# A helical minibinder for a multi-ubiquitin domain-containing protein

The target was a multi-ubiquitin domain-containing protein from Hyphomicrobiales, or possibly one domain of it, and the binder was an 83-residue miniprotein.

Target sequence: MANPNADTVEIFVNTQPHHVSKGEISHADLVKIAYGVVGEEVRGYSVTYERGPNPDKPDDVLPFGGSIKVKKDMRFDVFPTGRS

Starting binder sequence: SELRRLVEEFLEVFSAGPEEAKSRIVEILERFPEFREEFPEEYSRFLEDEDGNSDSYRRLILFFARLLRAARRILRRRAAAAQ

The predicted pose of the binder on its target:
């Protein structure tokens, strides 16, 4: 009945597969997916991606407050770095 | 296991700030040279980068993400094989 794949793409967050909505995904979205953290505490996490949509820079940091267009098979790593 | 502890250690390296994180990563990689040897050119640049530069911090974060991904991938693979 419910089909999460109808308007979703598969990505990987900390090596785990996730189905997310097409369009953009934010730094905060990825922190929530990876650690269940929301609010001000998301600032303490770094997010990187590989296989991104920009062919000139397919691997990069996704900064706090940023978003990126989701592409099938993008790989995100999310980890605590504090607010240094 | 040793690998799970490695992942846990990596997740703590930034707890005292980014300058301390670099020395902690070096300490971990001296104990696990196989990860260091998987990324020799990146590790050499990582050692030579100076703190306080936004490009060097970006490179630190990207290199660390590759190390962490490699460790997590191995851990997942071994957990699956143990079933």
């Amino acid at each position: 009945m419910a089909n999460p794949n109808a308007d979703t793409v598969e990505i990987f967050v900390n090596t785990q597969p996730h189905h997310v909505s097409k369009g953009e995904i934010s730094h905060a979205d990825l922190v929530k997916i990876a650690y269940g953290v929301v609010g001000e505490e998301v600032r303490g996490y770094s997010v990187t991606y590989e296989r991104g949509p920009n062919p000139d820079k397919p691997d990069d940091v996704l900064p706090f407050g940023g978003s990126i267009k989701v592409k099938k098979d993008m790989r995100f790593d999310v980890f605590p770095t504090g607010r240094s | 296991s040793e690998l799970r502890r490695l992942v846990e250690e990596f997740l703590e390296v930034f707890s005292a700030g980014p300058e301390e994180a670099k020395s902690r990563i070096v300490e971990i990689l001296e104990r696990f040279p196989e990860f260091r040897e998987e990324f020799p050119e990146e590790y050499s640049r990582f050692l030579e980068d100076e703190d306080g530069n936004s490009d060097s911090y970006r490179r630190l974060i990207l290199f660390f993400a590759r190390l962490l991904r490699a460790a997590r991938r191995i851990l997942r693979r071994r957990a699956a094989a143990a079933q």

All structures and binding outcomes described here were computed, and none has been tested by experiment.

## The site

In the starting model, the binder laid its fifth helix across a surface built largely of target strands. Binder residues I61, F64, A65 and L68 gathered around the target's F79. Binder I61 also touched target S46 and V61, while binder L62 rested on target T48, D60 and V61. From the first helix, binder F14 reached target T81.

Arginines along the fifth helix supplied the polar contacts. Binder R58 formed a salt bridge with target D60, close to the like charge of target K57, and binder R69 paired with target E50 and D77. Farther along, binder R72 hydrogen-bonded to target N14 and Y35, and binder R76 to target T15.

Each candidate was made from the current lead, initially the starting design, and compared with it. All substitutions were in the binder.

## R77A

Swapping in R77A was predicted to give a stronger binder. Position 77 lay toward the end of the fifth helix, and neither arginine nor alanine made a steady contact with the target, so the interface offered no direct explanation. Alanine favors helices, and removing a charge from this arginine-rich stretch may have eased repulsion within the binder. The candidate became the current lead.

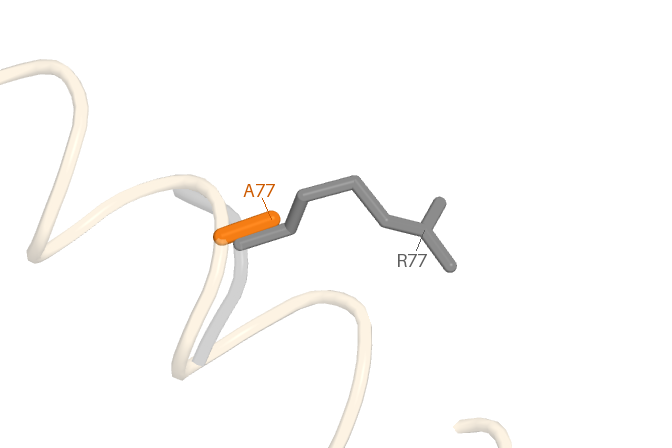
R77A, with no target residue near enough to draw; in the close-ups, the old side chain is gray, the new one orange and target residues blue. The close-ups each come from a single predicted structure, whose polar contacts are dashed; only those that persist from model to model count as bonds in the text.

## L11I and R58Y

Together, L11I and R58Y likely disfavored complex formation by a wide margin. Binder L11, in the first helix, had only grazed target Y35, F79 and P80, while binder R58 had supplied the salt bridge to target D60. The candidate could not be placed on the target with confidence, leaving no new contacts to interpret. Either substitution, or their combination, could have been responsible, and neither was kept.

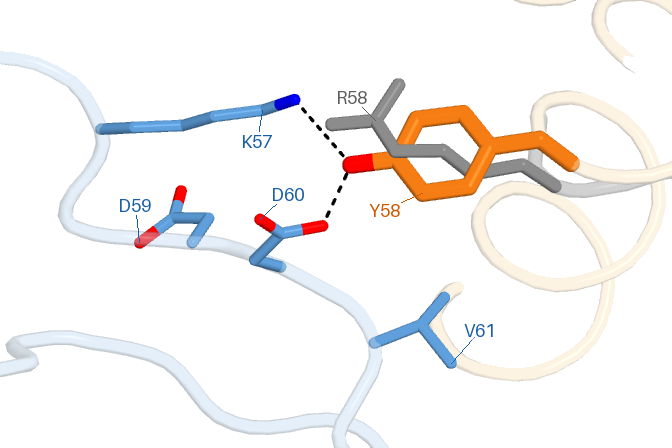
The R58Y substitution beside target K57, D59, D60 and V61.

## L68Y

The next change was L68Y, and the predicted outcome for binding was a steep decline. Tyrosine still lay against target F79, as leucine had. One helical turn away, however, binder R72 lost its hydrogen bonds to target N14 and Y35, and binder R73 was no longer near the like charge of target R75. The larger, more polar side chain may have fitted poorly and shifted this end of the helix. The lead retained L68.

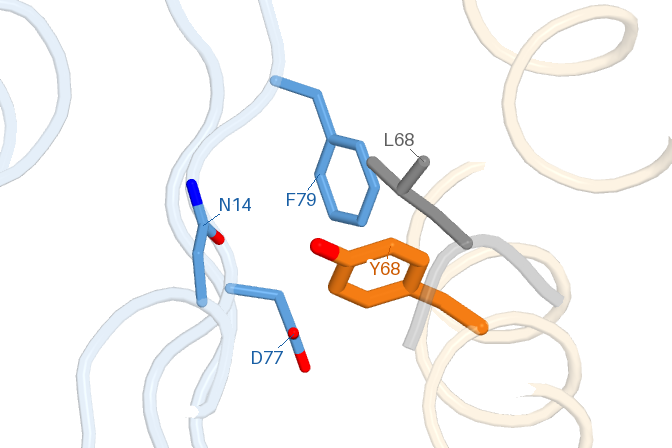
L68Y with target N14, D77 and F79.

## R58L

In simulations of the complex, the R58L variant was predicted to bind far less favorably than the current lead. No reliable binding geometry emerged. Leucine removed the positive charge near target K57, but it could offer neither a salt bridge nor a hydrogen bond to target D60. A plausible inference was that this charged loop needed a polar partner. Arginine stayed.

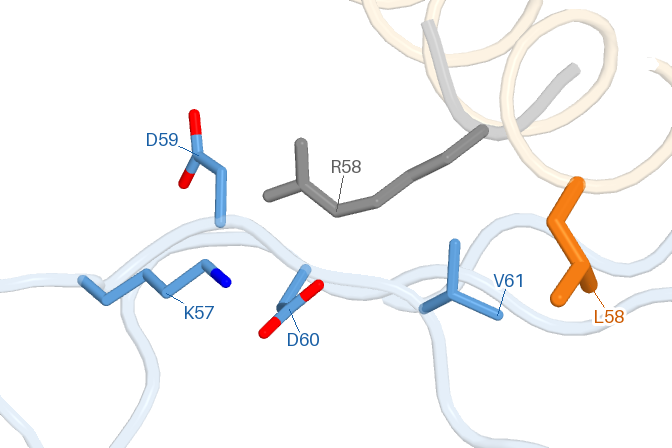
R58L next to target K57, D59, D60 and V61.

## R73E

Introducing R73E was expected to strengthen binding. Binder R73, in the fifth helix, had placed a positive charge near target R75. Glutamate formed a salt bridge with that residue and also leaned on target T15. Elsewhere, binder I61 gained contact with target S46, while binder A65 and R76 lost their packing against target D77 and Q16, respectively.

Turning a repulsion into an attraction was the most natural explanation for the gain. This candidate became the current lead, carrying R77A and R73E.

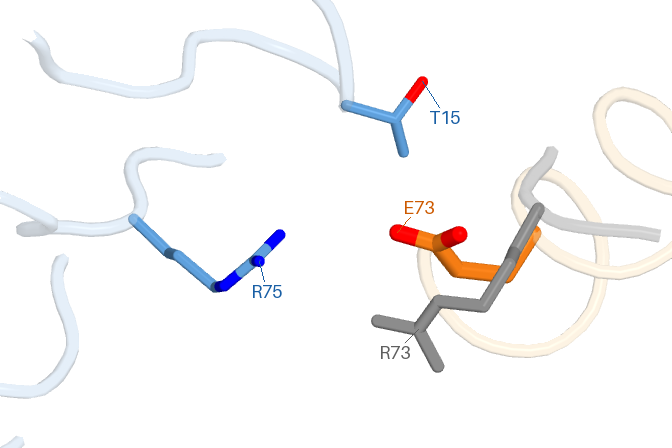
R73E with target T15 and R75.

## F64G

F64G likely worked strongly against complex formation. The phenylalanine had packed against target F79, whereas glycine scarcely reached it. New contacts from binder F14 to target F79 and from binder A65 to target D77 evidently did not compensate. Removing the ring probably left a gap in the hydrophobic center of the interface, and the flexibility of glycine may also have weakened the fifth helix. F64 was retained.

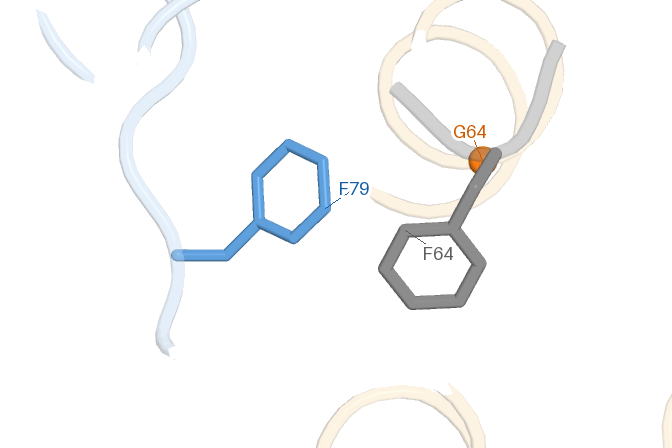
F64G and target F79.

## S15V

With S15V, the predicted outcome for binding was essentially no change. Position 15 sat in a binder loop just after the first helix, and neither serine nor valine engaged the target steadily. Binder A65 gained a contact with target D77, and binder I61 lost one with target S46. The added hydrophobic surface apparently found nothing on the target to cover, and the substitution was not carried forward.

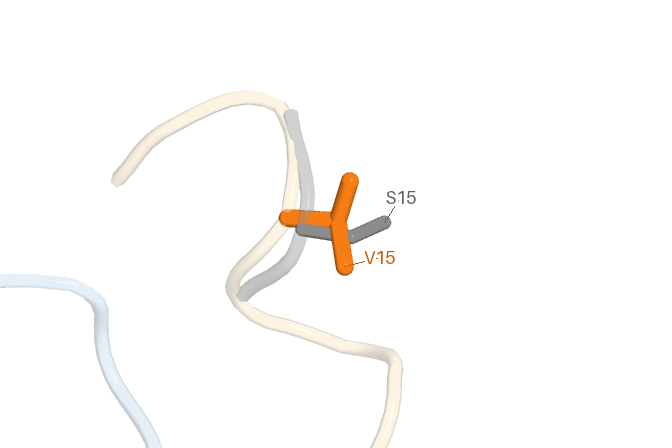
S15V, with no target residue close enough to be drawn.

## E50L and R58Y

The variant combining E50L and R58Y was computed to bind much less favorably than the current lead. Binder E50, a loop residue distinct from the target's E50, had made no steady contact across the interface, while binder R58 had been paired with target D60. The candidate yielded no trustworthy arrangement of the complex, so its contacts could not show which substitution mattered. Both were set aside.

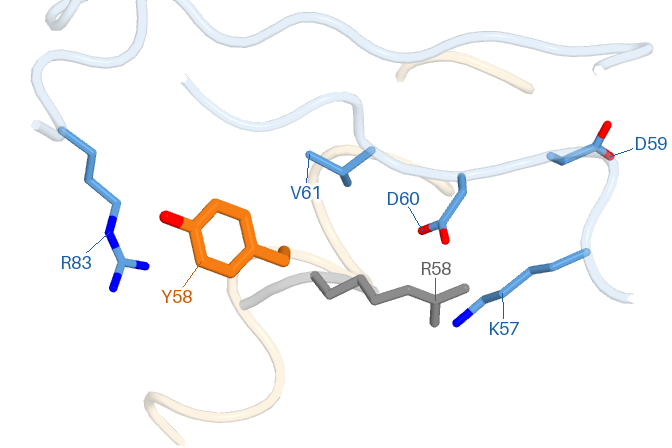
The R58Y substitution among target K57, D59, D60, V61 and R83.

## R72N

Exchanging arginine for asparagine in R72N was predicted to leave a weaker binder. Binder R72 had packed against target N14 and hydrogen-bonded to both N14 and Y35. Asparagine only brushed target T15, and the neighboring binder E73 lost its own packing on T15. Although asparagine can form hydrogen bonds, it seemed too short and polar to preserve either the bonds or the packing here. The lead was unchanged.

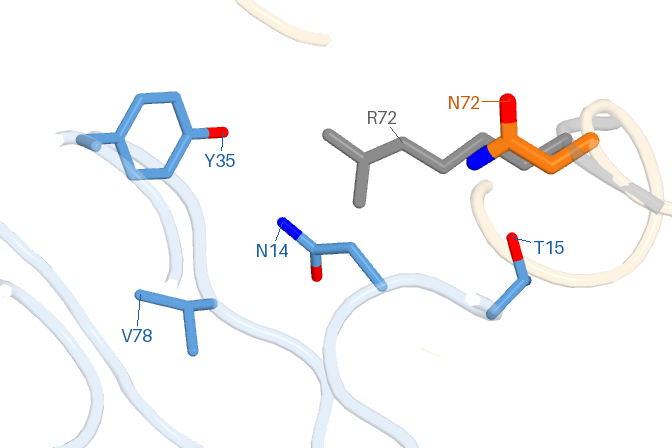
R72N with target N14, T15, Y35 and V78.

## R58Y

On its own, R58Y likely left complex formation about as favorable as before. Tyrosine gave up the salt bridge to target D60 but hydrogen-bonded to target K57 and D60 and packed against D60 and V61. Binder I61, meanwhile, lost contact with target V61.

Arginine and tyrosine could both make polar contacts with this loop, which may explain why tyrosine was tolerated and leucine was not. The result also suggested that the preceding double substitution had suffered from E50L or from the combination. With no clear gain, the lead kept R58.

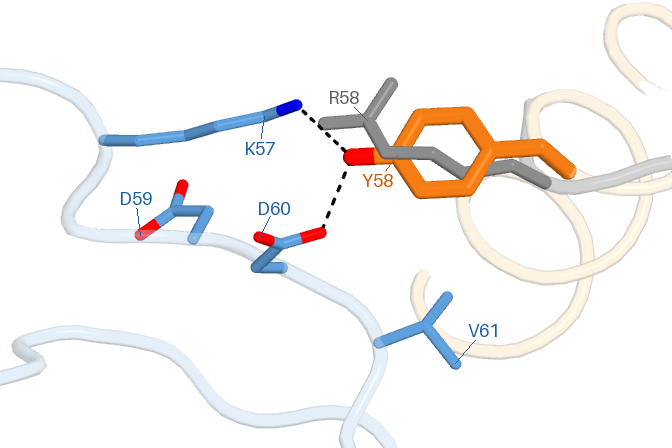
R58Y facing target K57, D59, D60 and V61.

## E48D

The binder was then given E48D, and the computed outcome for binding was little or no change. The substitution shortened a side chain in the fourth helix while keeping its negative charge. Neither residue touched the target steadily, and the accompanying loss of contact between binder I61 and target S46 had no evident cost. E48D was not adopted.

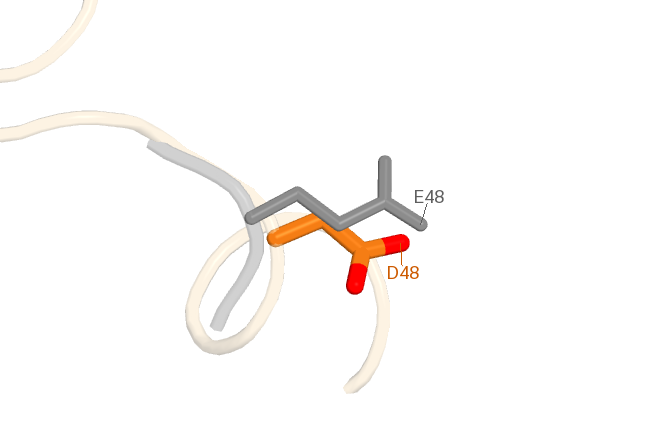
E48D, with no target residue within drawing distance.

## R72L and R76Q

In simulations, the variant carrying R72L and R76Q was predicted to bind more favorably than the current lead. Binder L72 lacked the arginine's hydrogen bonds to target N14 and Y35, but it kept the packing on N14 and extended it to T15. A turn farther along, binder Q76 hydrogen-bonded to target T15, against which R76 had merely packed in the lead. Binder A65 gained contact with target D77, while binder I61 and R69 lost packing against target S46 and E50, respectively.

The hydrogen bonds of R72 were therefore dispensable in this combination. Packing against target N14, shared by arginine and leucine but not asparagine, may have mattered more. Neither substitution was tried alone, so the gain belonged to the pair. Both joined R77A and R73E in the current lead.

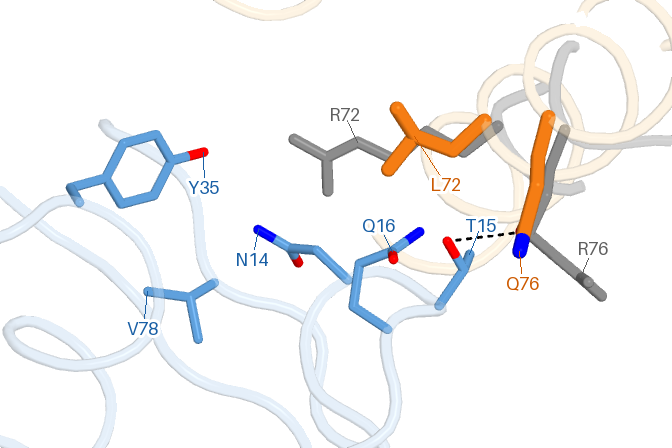
R72L and R76Q with target N14, T15, Q16, Y35 and V78.

## L11I

Swapping in L11I alone was predicted to weaken binding greatly. Leucine had lightly touched target Y35, F79 and P80, whereas isoleucine packed against P80. These contacts did not account for so large a loss. Isoleucine branches nearer the backbone and may have disturbed the first helix or its fit against the rest of the binder. L11 was retained.

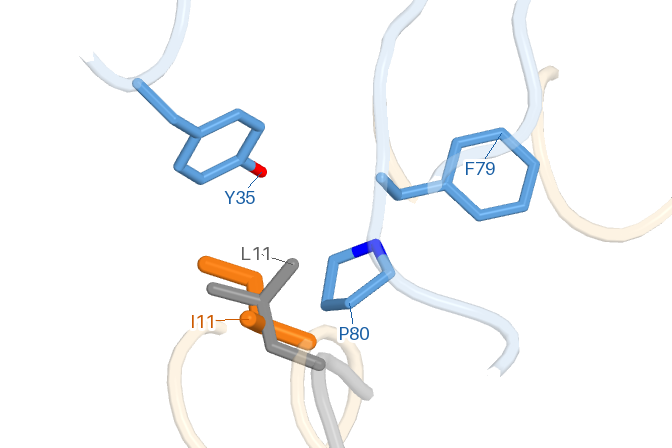
L11I near target Y35, F79 and P80.

## R58Y

Applied to the updated lead, R58Y likely had no appreciable effect on complex formation. Tyrosine again replaced the salt bridge with hydrogen bonds to target K57 and D60, and it packed on target V61 as binder I61 lost that contact. Binder R69 regained packing against target E50. The exchange appeared to be roughly even, and arginine stayed in place.

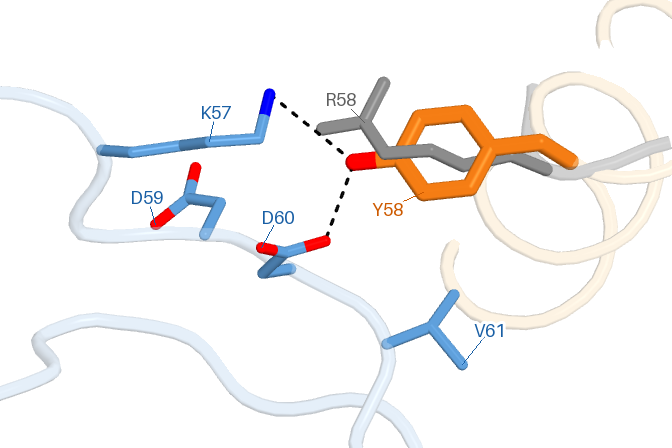
R58Y alongside target K57, D59, D60 and V61.

## L11I and R58Y

L11I and R58Y were next combined in the current lead, and the predicted outcome for binding was a severe decline. The light contacts of binder L11 and the salt bridge of binder R58 gave way to a complex too uncertain to interpret. On this same lead, R58Y alone had been neutral and L11I alone very unfavorable, which pointed to L11I as the main cause. The pair was discarded.

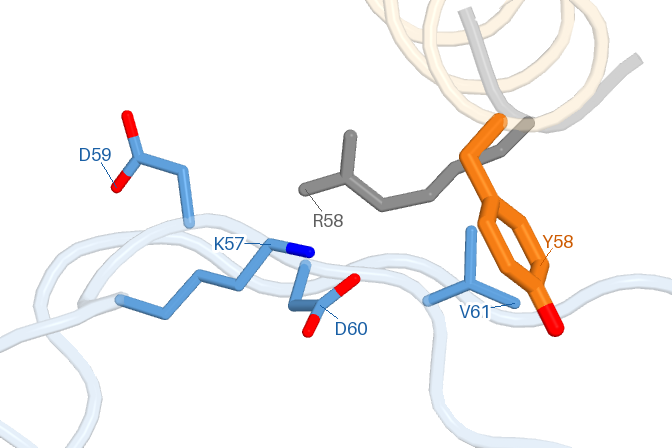
The R58Y substitution with target K57, D59, D60 and V61.

## L68M

The modeled L68M variant bound far less favorably than the current lead. Leucine had packed against target F79, but methionine held no steady contact with the target. Together with the tyrosine result, this suggested that hydrophobic bulk was insufficient at position 68. The compact, branched shape of leucine seemed to fit better than either a flexible chain or a large ring, and it was kept.

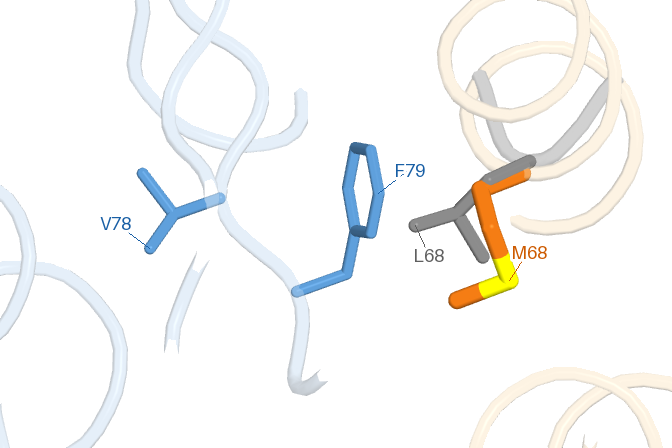
L68M with target V78 and F79.

## L11I and S15V

Introducing L11I with S15V was expected to leave a much weaker binder. Binder I11 again packed on target P80 in place of leucine's lighter contacts, and position 15 remained clear of the target. Since S15V had been neutral in an earlier lead, the loss probably came from L11I. Neither was carried forward.

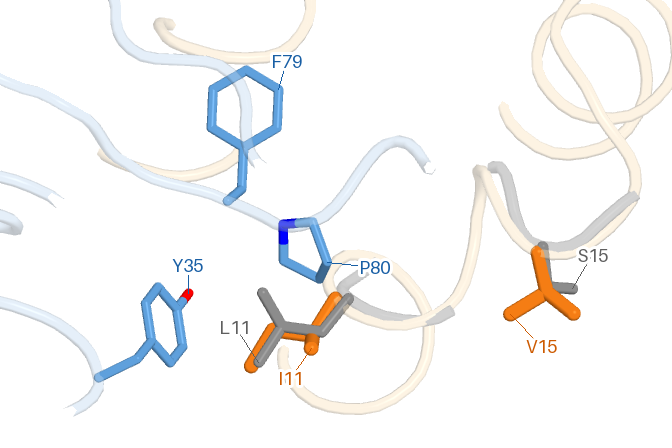
L11I and S15V, shown with target Y35, F79 and P80.

## The final design

The best design carried R72L, R73E, R76Q and R77A, all in the later part of the fifth helix. It was predicted to bind far better than the starting design, and its interface was modeled with confidence.

Final binder sequence: SELRRLVEEFLEVFSAGPEEAKSRIVEILERFPEFREEFPEEYSRFLEDEDGNSDSYRRLILFFARLLRAALEILQARAAAAQ

In this model, binder F14 joined the cluster around target F79, and binder R66 formed salt bridges with target E50 and D59. The salt bridge seen when E73 was introduced was not among the final steady contacts, so its lasting role was uncertain.

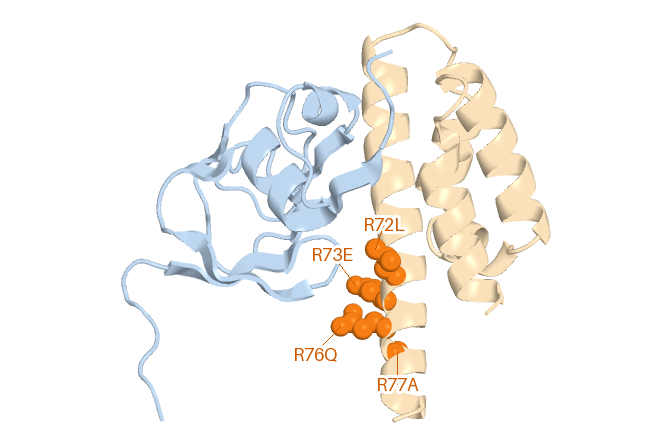
The final complex, with the target in pale blue, the binder in pale orange and side chains that differ from the start as orange spheres.

## What the target wants from a binder

The predictions favored a closely fitted hydrophobic cluster around target F79, with phenylalanine at binder position 64 and leucine at 68. Binder F14, I61, L62 and A65 completed the packing, and R66 and R69 met the target's acidic residues, although none of these was varied.

Around that center, the models favored arginine or tyrosine at binder position 58 as a polar partner for target D60, and glutamate over arginine at 73, near target R75. By target N14 and T15, they preferred leucine at 72 for packing together with glutamine at 76 for hydrogen bonding. Alanine was favored at 77 despite making no steady contact.

The predictions argued against glycine at 64, tyrosine or methionine at 68, leucine at 58 and asparagine at 72. They also disfavored isoleucine at 11, where even a lightly contacting leucine could not be exchanged for its isomer without a large predicted loss.